# Mutational analysis of a nanobody against a DUF3047 protein

The starting design is a 121-residue nanobody that sits against a largely helical face of its target, a DUF3047 domain-containing protein from Sphingomonadales.

Starting nanobody: QWQLVESGGGLVQAGGSLRLSCTASGFDVEETDMGWYRQTAGNEREWVALITSFGLIGYADSVKGRFTISRDNAKNTVYLQMNSLKPEDTAVYYCTASEDDLGRSGGTLYWGQGTPVTVSS

Target: MTALRAVTAALLLSLPSAALGSEWLMMVKSENVDPVREAEFEHWYNEIDIPDVLAVPGYERARRGAAVTEDGARPYVALYTITSSDMDKTIIAMLMASWRMDQLGRGTDLIKVTERIYYQREGKGTRSADAPKPTHLYLHRSKGVASKELRAIVNAGLAVGATPYRVYNVLMHEPVAVPDRLVVFEISAASDAAAKDAVKAIETRTGVSGCGADCAALYRVILDVSG

Backbone model:
């Protein structure tokens, strides 16, 4: 009786967080290849694609952002929050869902996906339960930043929340120097201009500097839904 | 032009084995998500196995432990080793490849012509 209870307790205490589910992120960057059909692209993304993705086991939340740019160009990002104890199985299920959506004619000729990267959450974020719902996302990617440095950046953030991630299972078709770290800064701002000011403040406070649209970008949240 | 050619199907007794081959041309299997589907008359195609460009492998529950997907990059070929075959494995087997270079949702799937497998009691 005592030995059996001790073994049972040791087994429960020794289980890794992955066995009980941990948090992951799928980041998808994309463009609409035909801007005159923008309404069709938005309808497809919001009403067809995102609901189909959120139906995949473990996909819990989808956020879409439109890039805040000076020239009116609108690259898009989608962030999917995932809970999974076996991320390899979850990635396979997502790929199967993509193939099924294509087989069923639920795709579109309007989307050009430029990146799809999986990340693992690399520590406690700073979002307060009482924080205002974010209006903007500032995504900062970097290579070679040590995990301790990254956590210090997260802890010093001035955003509504900041969540650090590290890359998981890089797709082989990615650009040569895929950054291995991502911080998602959540910003609550009344306008794109105010969000840009908040980005400058974040960069000054944390020492995180922009390196162009490929590694740091500000997005206005245009959809935030739960599965 | 992307092409997929399956071979290795045929008639086999229950408990037997077959190895299906899928040779690709026009692209490299090493850089492509590849899979196998099967179809019985009057039914939708059913997923069997998947091997991703970065080496993740998945199987349908009905074939786990009996079927093995693999690839030989030098021959540009994907295999499905089918062991302990059952009559319910009788189907036309199709090789598939995804054109989705960056994991695009809704990317085009390419299909081979299919190779029939019959498992007799």
């Amino acid at each position: 009786m005592t030995a059996l209870r001790a073994v049972t307790a040791a087994l429960l205490l020794s289980l890794p967080s992955a066995a009980l589910g941990s948090e992951w992120l799928m980041m998808v960057k994309s463009e609409n290849v035909d801007p005159v059909r923008e309404a069709e692209f938005e309808h497809w993304y919001n009403e067809i694609d995102i609901p189909d993705v959120l139906a995949v086991p473990g996909y819990e939340r989808a956020r879409r952002g439109a890039a805040v740019t000076e020239d009116g160009a609108r690259p898009y990002v989608a962030l999917y929050t995932i809970t999974s104890s076996d991320m390899d199985k979850t990635i396979i299920a997502m790929l199967m869902a993509s193939w099924r959506m294509d087989q069923l004619g639920r795709g579109t000729d309007l989307i050009k996906v430029t990146e799809r990267i999986y990340y693992q959450r690399e520590g406690k974020g700073t979002r307060s339960a009482d924080a205002p719902k974010p209006t903007h996302l500032y995504l900062h990617r970097s290579k070679g930043v040590a995990s301790k440095e990254l956590r210090a950046i997260v802890n010093a953030g001035l955003a509504v929340g900041a969540t650090p991630y590290r890359v998981y299972n890089v797709l082989m078709h990615e650009p040569v120097a895929v950054p291995d770290r991502l911080v998602v800064f959540e910003i609550s701002a009344a306008s794109d201009a105010a969000a840009k000011d908040a980005v400058k403040a974040i960069e000054t406070r944390t020492g995180v500097s922009g390196c162009g649209a490929d590694c740091a970008a500000l997005y206005r949240v245009i959809l935030d839904v739960s599965g | 032009q992307w092409q997929l050619v399956e071979s290795g199907g045929g008639l086999v007794q229950a408990g037997g084995s077959l190895r299906l081959s899928c040779t690709a041309s026009g692209f490299d299997v090493e850089e492509t998500d590849m899979g196998w589907y099967r179809q019985t008359a009057g039914n939708e195609r059913e997923w069997v196995a998947l091997i991703t460009s970065f080496g993740l492998i998945g199987y349908a529950d009905s074939v786990k432990g009996r079927f093995t997907i693999s690839r030989d990059n030098a021959k540009n070929t994907v295999y499905l080793q089918m062991n302990s075959l059952k009559p319910e494995d009788t189907a036309v087997y199709y090789c598939t490849a995804s054109e989705d270079d960056l994991g695009r949702s809704g990317g085009t799937l390419y299909w081979g012509q299919g190779t029939p497998v019959t498992v007799s009691s």

Numbering is sequential along each chain and follows no antibody scheme. In the second binding loop (CDR2), Leu50 rests on target Ile92, Leu95 and Trp99, with Phe54 and Leu56 extending the contact. Framework residues Tyr37 and Trp47 meet target Trp99 and Met96, respectively. From CDR3, Ser98 and Leu109 also lie against target Trp99, while Arg104 reaches target Val113.

All structures and mutational effects described here come from computation rather than experiment. Each mutant is compared with its parent, the best design up to that point.

## 1. Leucine 56 to phenylalanine and leucine 109 to isoleucine

In the parent, Leu56 lies against target Asp88, Ile91 and Ile92, while Leu109 contacts target Trp99 and forms a backbone hydrogen bond to target Asp102. When both mutations are introduced, predicted binding declines sharply, and the parent is kept. The mutant cannot be placed reliably on the target. Either the larger ring or the shifted branch may fit poorly, but their effects cannot be separated here.

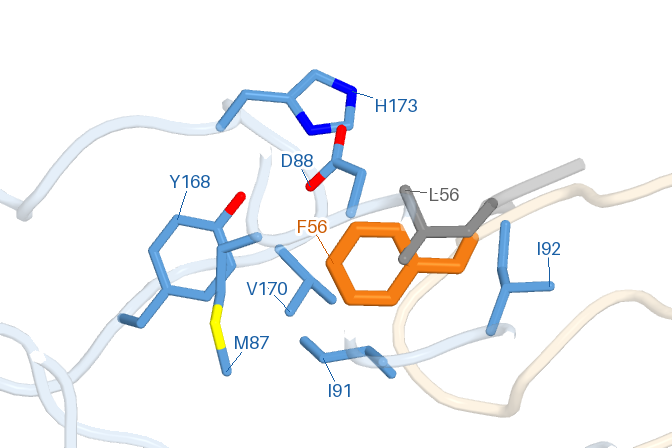
Leucine 56 to phenylalanine, with the old side chain in gray, the new in orange, and target residues including Asp88, Ile91 and Ile92 in blue. The close-ups each come from a single predicted structure, whose polar contacts are dashed; the discussion ignores those that don't recur across predictions.

## 2. Glycine 107 to proline

Gly107 of CDR3 only grazes target Asp102. The mutation leaves the modelled stability of the complex about the same and is not retained. Proline brushes target Asp102 and Thr108, which suggests that the loop tolerates a stiffer backbone here without gaining useful contact.

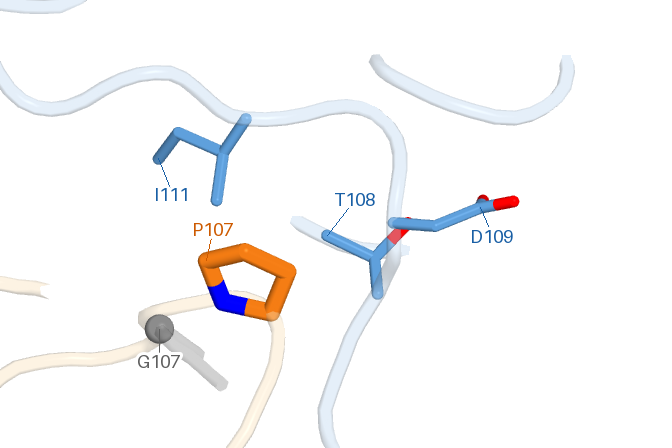
Glycine 107 to proline near target Thr108, Asp109 and Ile111, with the parent laid onto the mutant's pose.

## 3. Leucine 56 to lysine

Binder Leu56 touches the target's acidic Asp88 as well as Ile91 and Ile92. Should lysine be adopted, the target is expected to be held more weakly, so leucine stays. No dependable binding geometry emerges. Any attraction to target Asp88 probably fails to repay the loss of a compact hydrocarbon against the two isoleucines.

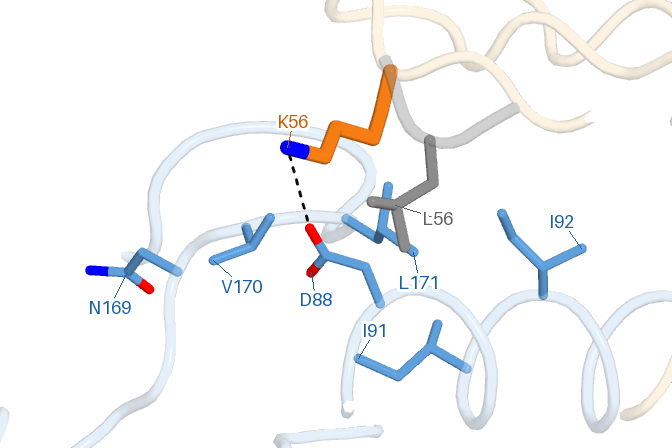
Leucine 56 to lysine beside target Asp88, Ile91 and Ile92.

## 4. Aspartate 101 to leucine and glycine 107 to proline

Within CDR3, Asp101 makes no consistent contact with the target, and Gly107 skims target Asp102. When the pair is introduced, computed binding declines, and neither mutation is kept. The mutant's placement is uncertain, so contacts offer no explanation. Since proline alone is roughly neutral, suspicion falls on the new leucine, by itself or in combination, perhaps through altered loop shape.

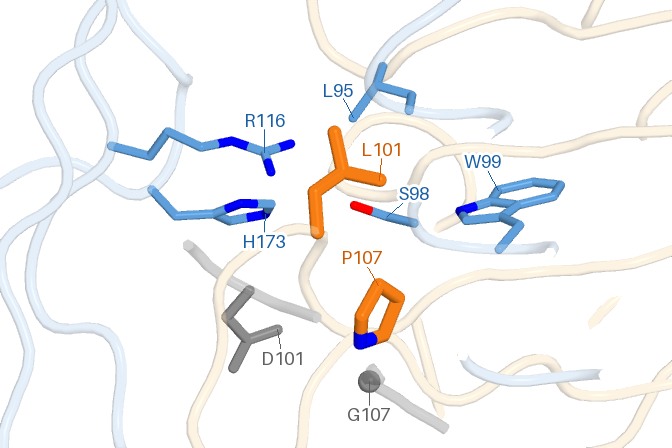
Aspartate 101 to leucine and glycine 107 to proline, laid onto the parent's pose, with target Leu95, Trp99 and Arg116.

## 5. Leucine 56 to proline

This mutation removes the CDR2 side chain covering target Asp88, Ile91 and Ile92. It is predicted to destabilize the complex and is discarded. The model settles on no clear pose. Proline reaches less far than leucine and restricts the backbone, and either property could spoil the fit.

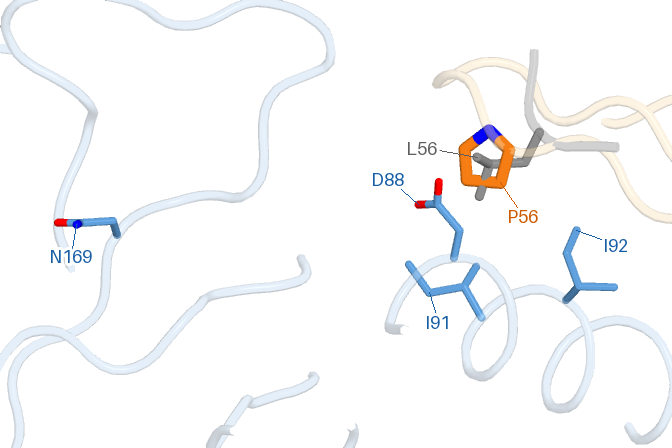
Leucine 56 to proline facing target Asp88, Ile91 and Ile92.

## 6. Glycine 106 to leucine

Gly106 of CDR3 makes only glancing contact with the target's Ser98. Should leucine replace it, the predicted hold on the target weakens, and the parent stands. Without a trustworthy pose the cause is unclear, although leucine may cost the loop flexibility without supplying interactions suited to the nearby surface.

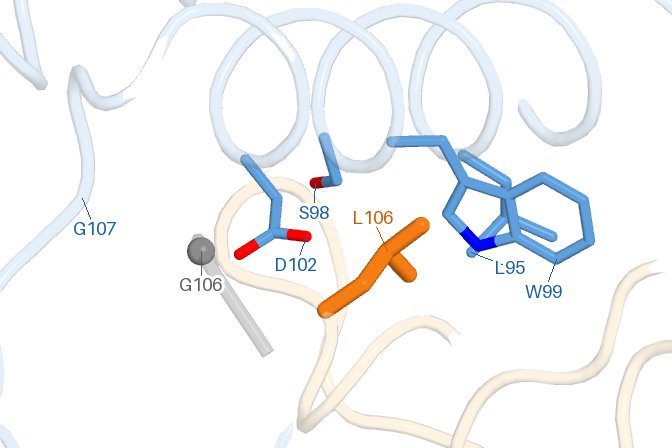
Glycine 106 to leucine, laid onto the parent's pose, near target Ser98, Trp99 and Asp102.

## 7. Phenylalanine 54 to tyrosine

Phe54 of CDR2 leans on target Leu171. When tyrosine is introduced, modelled binding declines, so phenylalanine is retained. The mutant has no well-defined position on the target. Its only addition is a hydroxyl, which may be costly to strip of water beside a nonpolar patch.

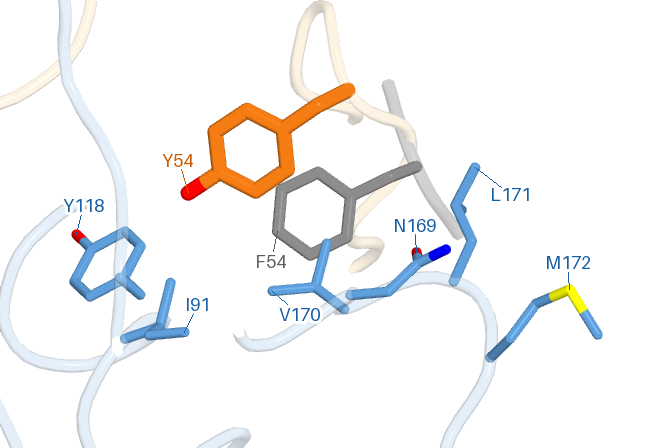
Phenylalanine 54 to tyrosine with target Ile91, Val170 and Leu171.

## 8. Leucine 56 to isoleucine

The binder leucine that meets target Asp88, Ile91 and Ile92 is exchanged for its isomer. The computed outcome is a less stable complex, and the parent is unchanged. No reliable contacts can be assigned. Because isoleucine preserves size and hydrophobicity while branching closer to the backbone, the position appears sensitive to shape itself.

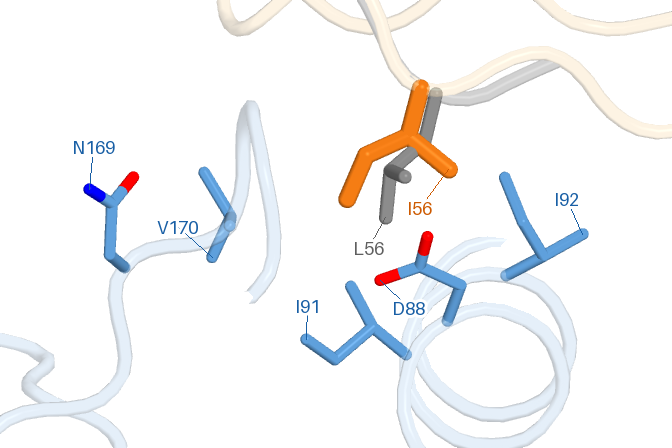
Leucine 56 to isoleucine with target Asp88, Ile91, Ile92 and Val170.

## 9. Leucine 56 to histidine

Here a polar ring replaces binder Leu56, opposite target Asp88, Ile91 and Ile92. Should it be adopted, the target is predicted to be held far more weakly, and the mutation is dropped. The binding mode is unresolved, but a flat imidazole plausibly reproduces neither the shape nor the nonpolar surface of leucine.

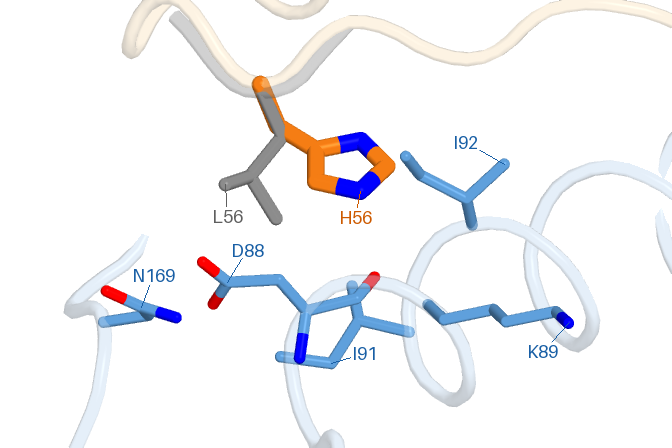
Leucine 56 to histidine, laid onto the parent's pose, beside target Asp88, Lys89, Ile91 and Ile92.

## 10. Serine 53 to histidine

Ser53 lies in CDR2 but has no persistent target contact. When histidine is introduced, predicted binding holds roughly steady, and serine is kept. Histidine likewise finds no lasting partner, which probably explains why the extra bulk matters little.

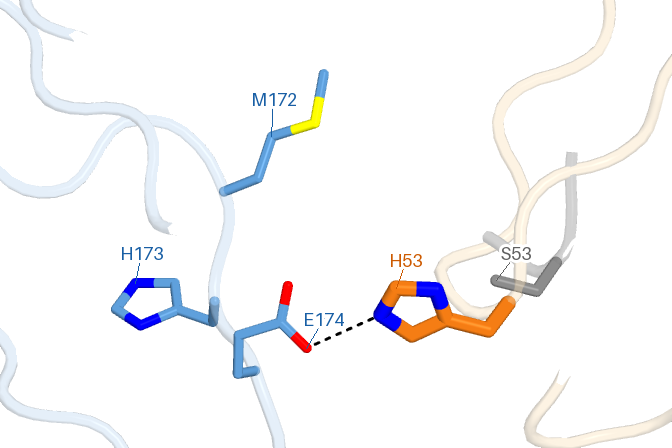
Serine 53 to histidine with target Met172, His173 and Glu174.

## 11. Glycine 58 to tryptophan

Gly58 of CDR2 lightly touches target Ile92. The mutation strongly destabilizes the modelled complex and is not carried forward. No convincing pose remains. The binder's backbone already runs near the target helix, so the gap is probably much too small for an indole ring.

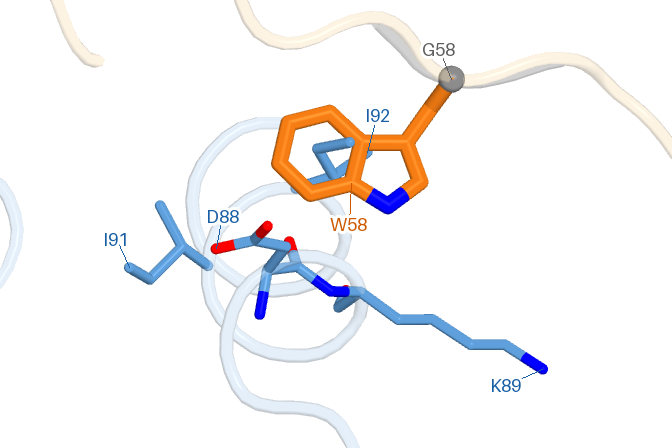
Glycine 58 to tryptophan, laid onto the parent's pose, near target Lys89 and Ile92.

## 12. Glutamate 31 to glutamine

Glu31 of CDR1 does not steadily engage the target. Should glutamine be adopted, the target is expected to be held about equally tightly, so the parent remains. Glutamine is just as disengaged, suggesting that this charge contributes little to the interface.

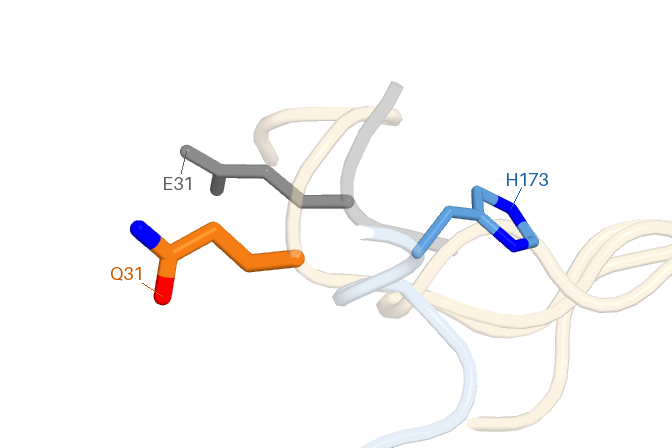
Glutamate 31 to glutamine with target His173.

## 13. Serine 105 to glycine and glycine 106 to tyrosine

Both CDR3 residues graze the target's Ser98, and Ser105 also skims target Ile111 and Val113. When the two mutations are introduced, predicted binding improves, and this mutant becomes the parent.

Tyr106 nestles against target Trp44, Asp49, Ser98 and Met101 and hydrogen bonds to Asp49. Gly105 only brushes target Ile111, Val113 and Arg116, while the binder's own Ser98 gains a hydrogen bond to target Trp99. Unlike leucine at position 106, tyrosine offers a ring and a hydroxyl, which seem to suit this aromatic and acidic patch. Gly105 may supply the flexibility to reach it, but neither mutation is tested alone, so the gain belongs to the pair.

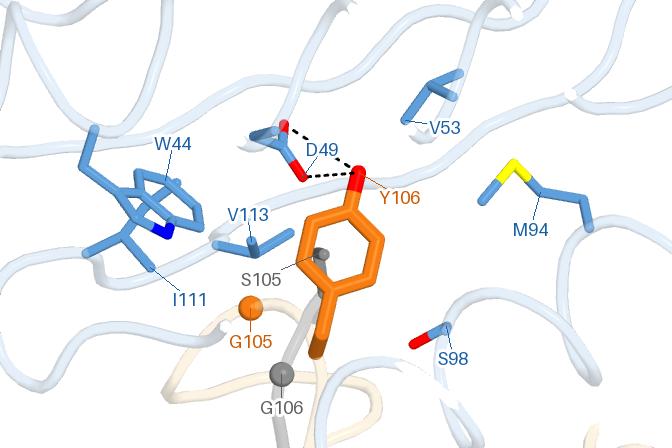
Serine 105 to glycine and glycine 106 to tyrosine among target Trp44, Asp49, Ser98 and Val113.

## 14. Glycine 58 to alanine

In the new parent, Gly58 still makes only marginal contact with target Ile92. The mutation is predicted to stabilize the complex and is carried forward. Ala58 now sits against target Ile92, its methyl apparently filling a gap too tight for tryptophan. Elsewhere, binder Tyr37 gains a hydrogen bond to target Gln103, binder Phe54 and Leu56 reach target Val170, and binder Trp47 loses a contact with target Ile92. Some of the benefit may therefore come from a resettling of the interface.

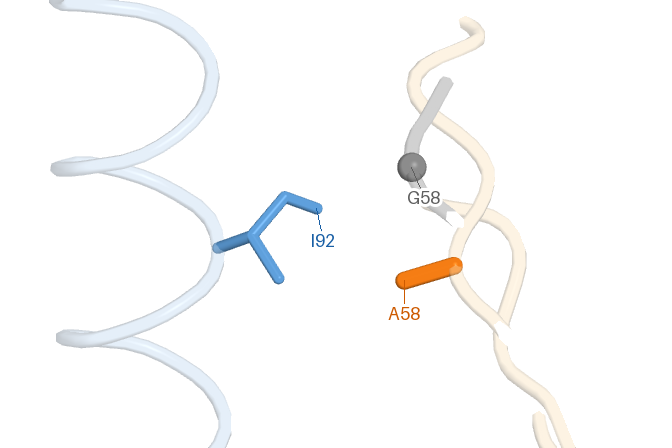
Glycine 58 to alanine opposite target Ile92.

## 15. Threonine 108 to lysine

The binder's Thr108, in CDR3, scarcely reaches target Asp102. Should lysine be adopted, the target is predicted to be held more tightly, and the mutation is kept. Lys108 lies against target Asp102. Its greater length and complementary charge probably both help, although no salt bridge is evident.

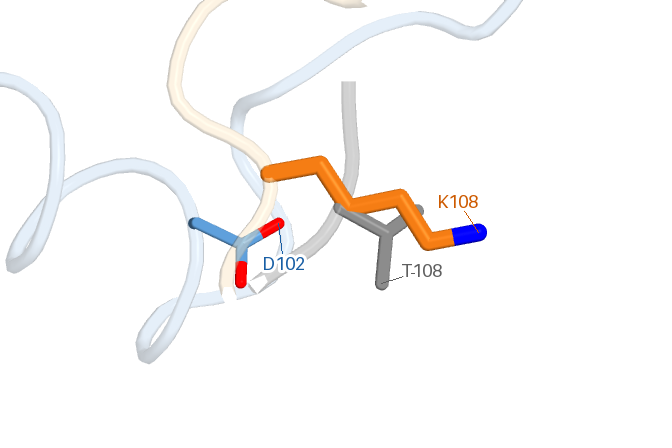
Threonine 108 to lysine beside target Asp102.

## The final design and what the target favors

The best design combines serine 105 to glycine, glycine 106 to tyrosine, glycine 58 to alanine and threonine 108 to lysine. Its predicted binding is far better than that of the starting nanobody, though the interface is modelled with only moderate confidence.

Final nanobody: QWQLVESGGGLVQAGGSLRLSCTASGFDVEETDMGWYRQTAGNEREWVALITSFGLIAYADSVKGRFTISRDNAKNTVYLQMNSLKPEDTAVYYCTASEDDLGRGYGKLYWGQGTPVTVSS

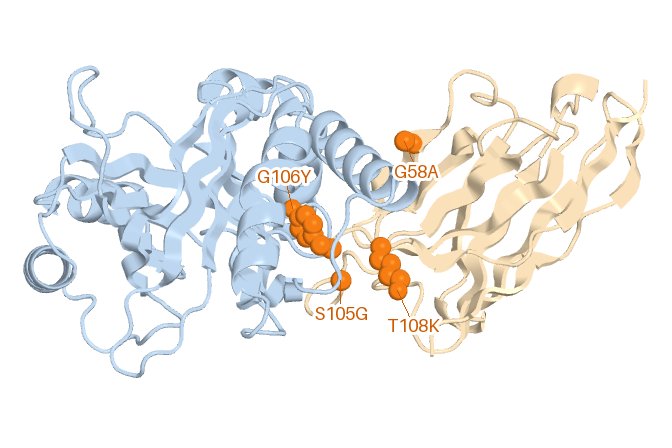
The whole final complex, with the target in pale blue, the binder in pale orange and side chains that differ from the start as orange spheres.

The predictions favor a closely fitted hydrophobic surface over the target's helical stretch from Asp88 to Gln103. Binder Trp47 and Leu50 cover target Met96, while binder Tyr37, Leu50, Ser98 and Leu109 surround target Trp99. Hydrogen bonds join binder Tyr37, Ser98 and Leu109 to target Gln103, Trp99 and Asp102, respectively. None of these binder positions is varied alone, so their importance is inferred from contacts.

In CDR2, the favored side chains are nonpolar and specific in shape: phenylalanine at 54, leucine at 56 and a small alanine at 58. In CDR3, the predictions favor tyrosine at 106, paired with glycine at 105, against target Trp44 and Asp49, and a long, positive lysine at 108 beside target Asp102.

They disfavor a hydroxyl on the binder's ring at 54, every tested replacement at 56, great bulk at 58, leucine at 106, and leucine at 101 combined with proline at 107. The single mutations at 31, 53 and 107, where contact is slight or absent, make little predicted difference.